Interviewer: The target is a DUF3892 domain-containing protein from the Rhizobium/Agrobacterium group.

Its sequence is: MAYRVRVQTVMRRATDDVCSQITHLGGAGATHWKLPVEEVIRQIEAGEREFYVQRPIGDEVDLFVAVGPGKKKYLMTLADFDQPKTLLNLPSCFDS

The starting minibinder is: GLPFSEEDLAELAEDPDAYAFVARQYDMAVEANGGEPSPEDKEILRRNVRRILARRRRRRAAAQ

Modelled complex:
Amino acid sequence: MAYRVRVQTVMRRATDDVCSQITHLGGAGATHWKLPVEEVIRQIEAGEREFYVQRPIGDEVDLFVAVGPGKKKYLMTLADFDQPKTLLNLPSCFDS
Amino acid sequence: GLPFSEEDLAELAEDPDAYAFVARQYDMAVEANGGEPSPEDKEILRRNVRRILARRRRRRAAAQ
Repeated sequence: MAYRVRVQTVMRRATDDVCSQITHLGGAGATHWKLPVEEVIRQIEAGEREFYVQRPIGDEVDLFVAVGPGKKKYLMTLADFDQPKTLLNLPSCFDS
Repeated sequence: GLPFSEEDLAELAEDPDAYAFVARQYDMAVEANGGEPSPEDKEILRRNVRRILARRRRRRAAAQ
């Protein structure tokens, strides 16, 4: 059984490359955490953890590994279309 | 089309957002390869479908 982890924050890079727009994910569950997107992808693919965003209405939207140009992996939700907007709309990890 | 069993495709279609996500990822892989997606791309899609269906089954079981 994989642990479910709520993603609450992201770090972004100003780029047109959808695969590189998000560099880190973060949250504040039992402890504050921040991970590179590559490590989050690794944990998802290994079955170690499931990551999700809780939208304001209260529903949970899981993160999935998508493949973009050049076979680069990145994260999206089922609510996203062509860009990871659910993640892009989260507050910054270091916004304070 | 999509490289999944008829049972998995039928269950996936019950969630239109999930079906659309998988179809979009398959279409993007076709466009990028100029044809049939690579075995690696297909395996990523299969893993995503398995996770979607497993999550859906867990939610249904919890709702009883």

All structures and binding changes here are computed, and none is confirmed by measurement.

What does A32N do in the binder's second helix?

Designer: Ala32 has no lasting contact with the target. With asparagine, the design is predicted to bind far better and becomes the working design. Asn32 hydrogen-bonds to the backbone of target Gly68 and Gly70 and rests against Lys71. Anchoring this turn probably outweighs losing the salt bridge from binder Asp41 to that lysine.

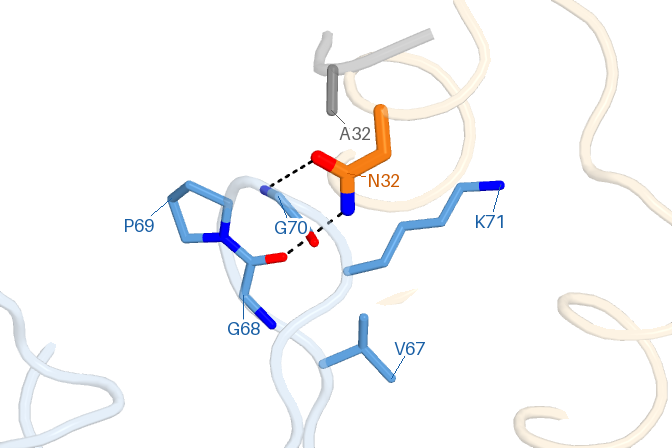
A32N beside target Val67 to Lys71, with the old side chain gray, the new one orange and target residues blue. In every panel, a dashed line is a polar contact in that particular model; a bond that most other predictions lack is treated as absent in the text.

Interviewer: What about F21L, in the same helix?

Designer: Phe21 lies against target Phe64, Ala66 and Leu78. Predicted binding is sharply reduced. Leucine reaches target Phe81 but loses Ala66, suggesting that it fills this hydrophobic patch less well than the ring.

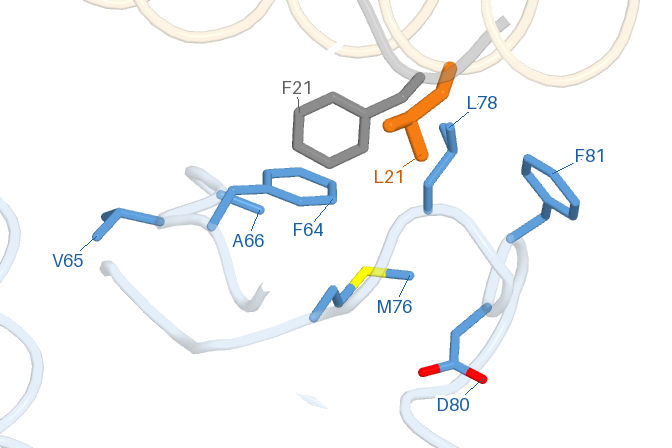
F21L with target Phe64, Ala66, Leu78 and Phe81.

Interviewer: And A54R, in the third helix?

Designer: Ala54 makes no sustained contact. Predicted binding is essentially unchanged, so alanine stays. Arginine does not engage the target either.

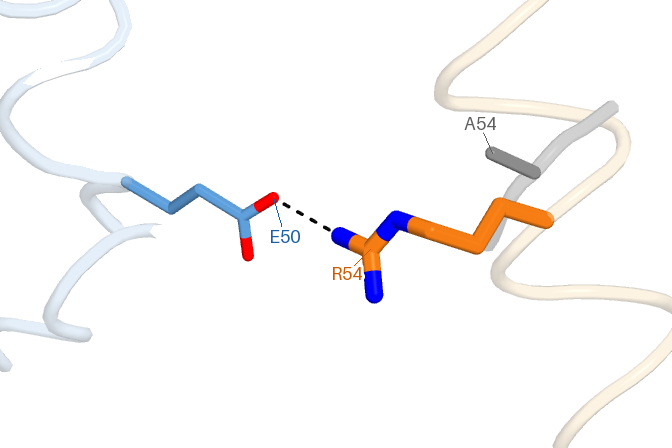
A54R with target Glu50.

Interviewer: How does Q25L fare?

Designer: Gln25 touches target Ala66 and hydrogen-bonds to the Val67 backbone. The mutation is expected to hurt badly. Leucine still meets Ala66 but cannot form the hydrogen bond, a likely cause, and binder Met28 loses target Gly68 and Pro69.

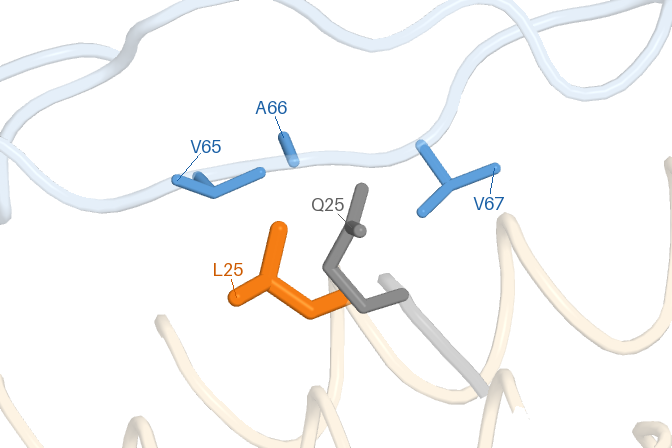
Q25L with target Val65, Ala66 and Val67.

Interviewer: What happens with D41E?

Designer: Asp41, in the third helix, has no stable contact in the working design. Glutamate is expected to enhance affinity and is carried forward. It lies against target Lys71, probably helped by its extra length, while binder Glu40 gains a salt bridge to target Lys73.

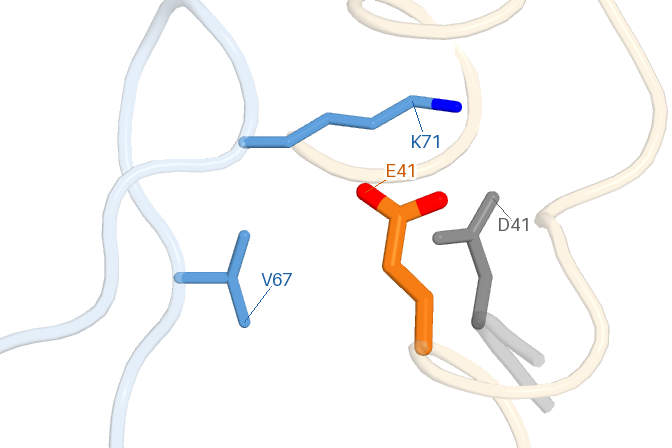
D41E with target Val67 and Lys71.

Interviewer: And R47L?

Designer: Arg47 rests against target Glu45. The design is predicted to bind about as well and is not adopted. Leucine keeps that contact, so the charge seems dispensable.

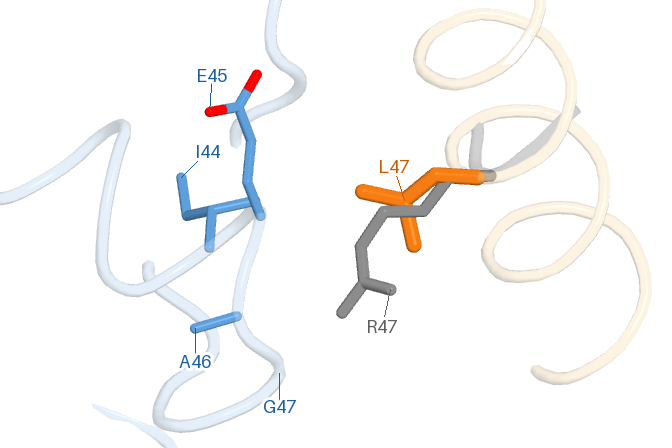
R47L with target Ile44 to Gly47.

Interviewer: Suppose R24M, S38D and E41L come together?

Designer: Arg24 hydrogen-bonds to the backbone of target Asp80 and Phe81. Ser38, in a loop, grazes target Lys71, which Glu41 contacts. The combination is predicted to bind far worse. Met24 meets target Met76, Asp38 pairs with Lys71, and Leu41 touches target Val67. Losing hydrogen bonds from Arg24 and binder Asn33 may outweigh these gains, though no mutation can be singled out.

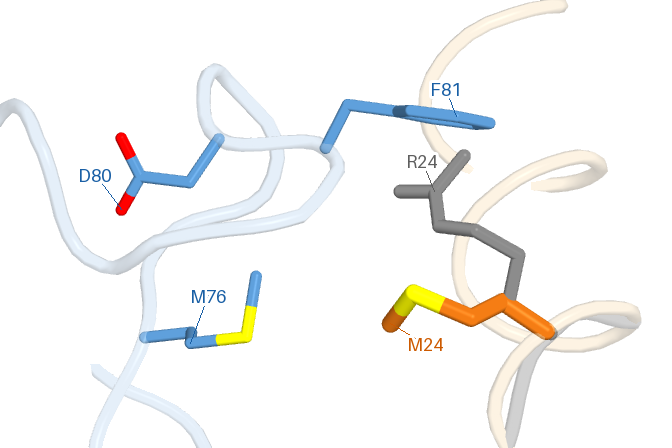
R24M with target Met76, Asp80 and Phe81.

Interviewer: What about S38R alone?

Designer: Ser38 only brushes target Lys71. Arginine is expected to reduce affinity. It brings a positive charge near the lysine, which probably repels it, and binder Glu41 loses its contact there.

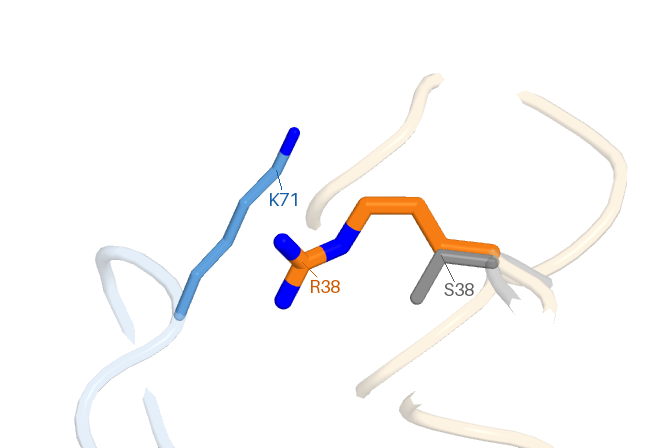
S38R with target Lys71.

Interviewer: How do D17I, M28E and R51K do together?

Designer: Asp17 skims target Leu78, and Met28 covers target Gly68 and Pro69. Arg51 touches target Phe64 and hydrogen-bonds to the Leu63 backbone. Predicted binding is reduced. The replacements keep those contacts, with Ile17 sitting closer to Leu78 and Lys51 adding target Asp62. Binder Ile44 loses target Val65, but the contacts offer no clear explanation.

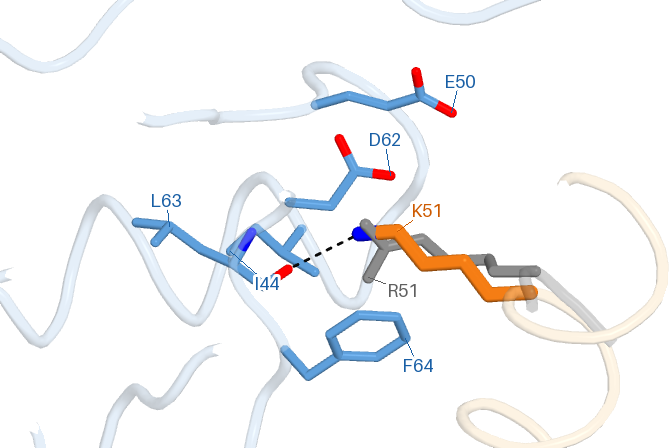
R51K with target Asp62, Leu63 and Phe64.

Interviewer: And E41N?

Designer: Glu41 lies along target Lys71. This design is predicted to bind worse. Asn41 touches target Val67 instead, and binder Asn33 loses its hydrogen bond to the lysine. A long, acidic side chain may hold Lys71 in place better.

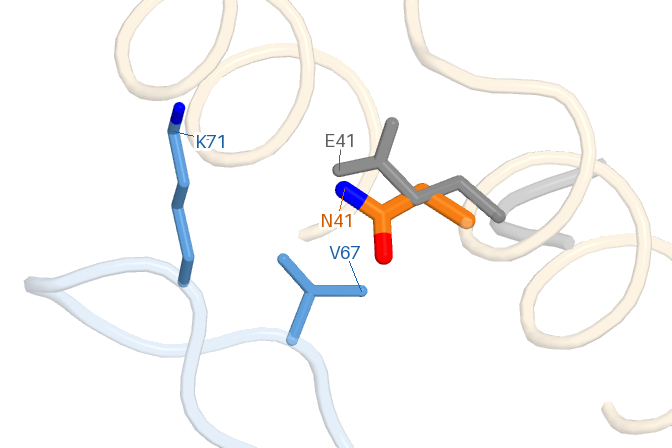
E41N with target Val67 and Lys71.

Interviewer: What does N33H do?

Designer: Asn33 supplies that hydrogen bond to target Lys71. Histidine is expected to hurt. It hardly reaches the lysine, and binder Glu41 loses contact too, suggesting that the ring disturbs the polar arrangement.

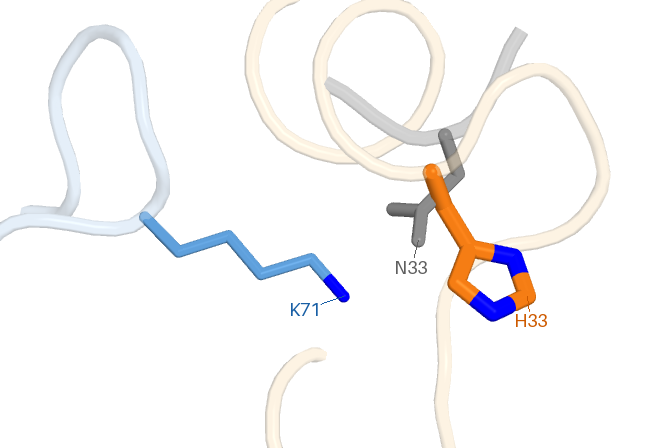
N33H with target Lys71.

Interviewer: What of E41Y, R47K and I52V?

Designer: Glu41 touches target Lys71, Arg47 meets target Glu45, and Ile52 sits against target Phe64 and Leu78. Predicted binding is greatly reduced. The binder cannot be placed reliably on the target, so contacts cannot explain the loss.

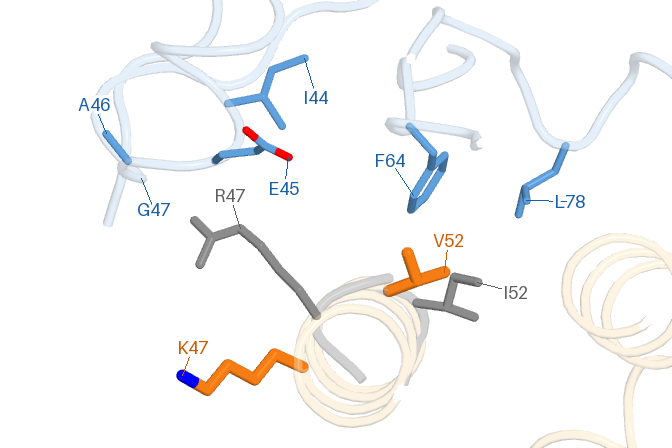
I52V and R47K, laid onto the earlier design's pose, with target Glu45, Phe64 and Leu78.

Interviewer: And F21V with R24I and M28W?

Designer: Phe21 contacts target Phe64 and Leu78, Arg24 holds the target backbone at Asp80 and Phe81, and Met28 spans target Gly68 and Pro69. The design is predicted to bind much worse. Val21 loses Leu78 while touching target Met76 and Phe81, Ile24 meets Phe81 without hydrogen bonds, and Trp28 keeps only Pro69. Any of these losses could contribute.

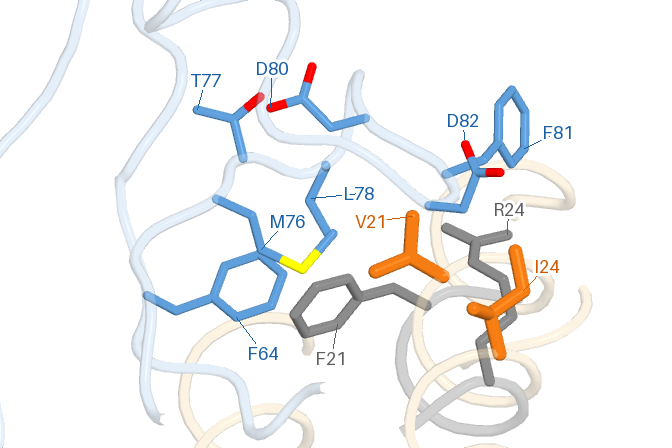
F21V and R24I with target Phe64, Met76, Leu78, Asp80 and Phe81.

Interviewer: How about A23M, Q25N and E43A?

Designer: Ala23 and Glu43 have no persistent contacts, while Gln25 engages target Ala66 and the Val67 backbone. Predicted binding is improved, and all three enter the working design. Asn25 keeps the hydrogen bond and, along with binder Met28, now nestles against Val67. Binder Phe21 adds target Met76. A closer fit is plausible, but Met23 and Ala43 could contribute without touching the target.

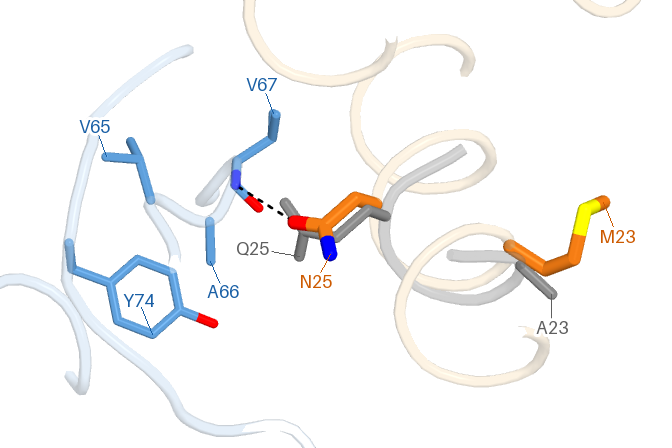
Q25N and A23M with target Val65, Ala66, Val67 and Tyr74.

Interviewer: What does D17M change?

Designer: Asp17 is at the fringe of target Leu78. Predicted binding stays about level, so aspartate remains. Met17 reaches target Ala79 while binder Glu41 loses target Lys71, perhaps an even trade.

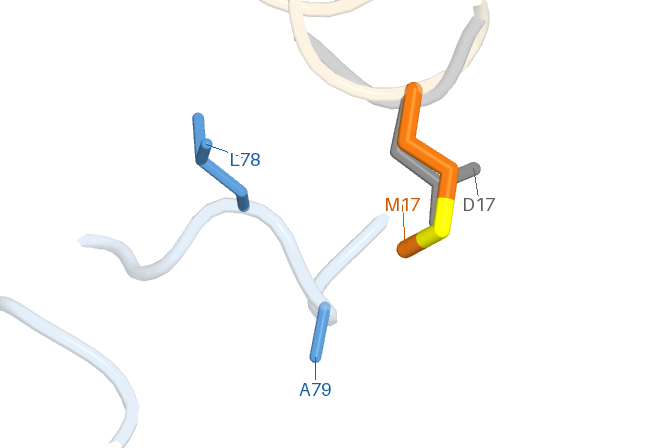
D17M with target Leu78 and Ala79.

Interviewer: And N32A, restoring the original residue?

Designer: Asn32 hydrogen-bonds to target Gly68 and Gly70. The reversal is expected to reduce affinity greatly. Alanine merely grazes target Gly68 and Pro69, and binder Asn25 and Met28 lose their packing against target Val67. This supports the idea that Asn32 anchors the helix.

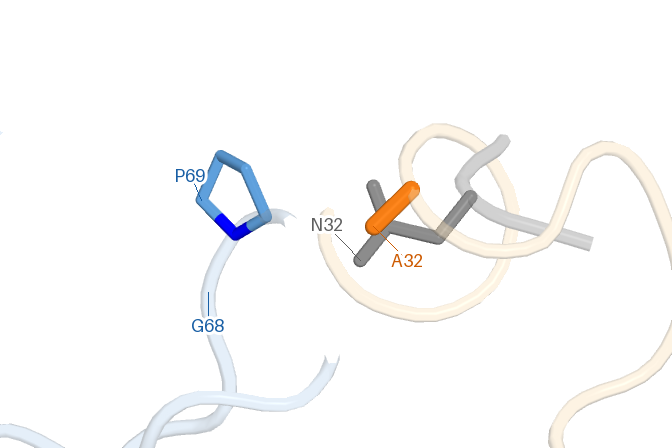
N32A, with the old binder laid onto the new pose, beside target Gly68 and Pro69.

Interviewer: What happens with F21M, R51K and R55N?

Designer: Phe21 covers target Phe64, Ala66, Met76 and Leu78, and Arg51 engages target Leu63 and Phe64. Arg55 forms a salt bridge with target Asp62 and hydrogen-bonds to the Glu60 backbone. The set is expected to hurt severely. Met21 retains only Met76 and Leu78, Lys51 adds Asp62, and Asn55 has just a hydrogen bond to Asp62. Thinner packing and the missing salt bridge may both matter.

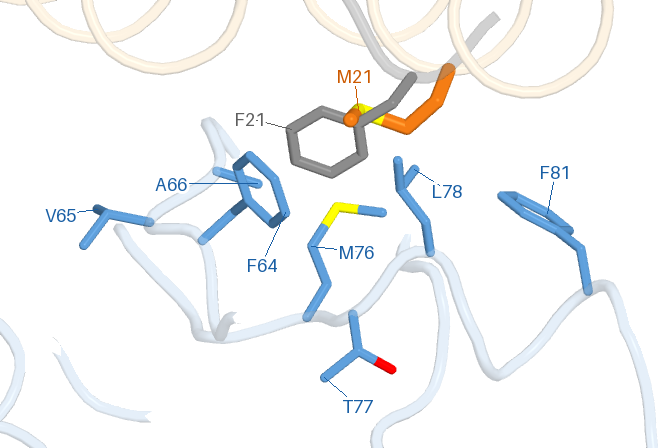
F21M with target Phe64, Ala66, Met76 and Leu78.

Interviewer: And M28E by itself?

Designer: Met28 lies across target Val67, Gly68 and Pro69. Predicted binding is roughly unchanged, and methionine stays. Glutamate covers the same residues, so reach may matter more than charge here.

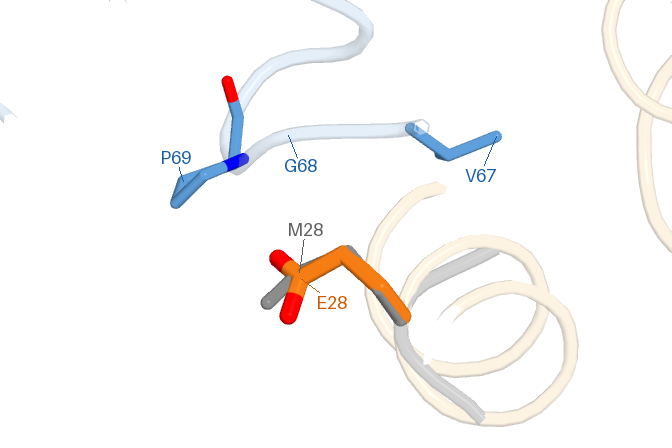
M28E with target Val67, Gly68 and Pro69.

Interviewer: Which design comes out best overall?

Designer: The one carrying A23M, Q25N, A32N, D41E and E43A. It is predicted to bind far better than the start, with a confidently modelled interface.

Its sequence is: GLPFSEEDLAELAEDPDAYAFVMRNYDMAVENNGGEPSPEEKAILRRNVRRILARRRRRRAAAQ

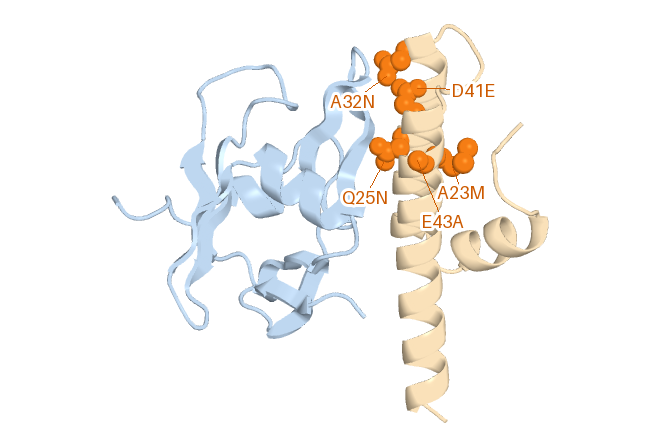
The final complex, with the target pale blue, the binder pale orange and side chains that differ from the start as orange spheres.

Interviewer: What does this target want from a binder?

Designer: The predictions favor hydrogen bonds to its exposed backbone, from asparagine at binder position 32 and an amide at 25. Binder Arg24, Asn48, Arg51 and Arg55 add more, though their individual worth is untested. The target's patch around Phe64 and Leu78 appears to prefer an aromatic ring at binder position 21, with Ile52 alongside. Around target Lys71, the predictions favor binder Asn33 and Glu41.

Binder positions 17, 28, 47 and 54 look more tolerant. The predictions argue against replacing the ring at 21 with an aliphatic side chain, removing the amides at 25, 32 or 33, shortening Glu41, or placing a positive charge beside target Lys71.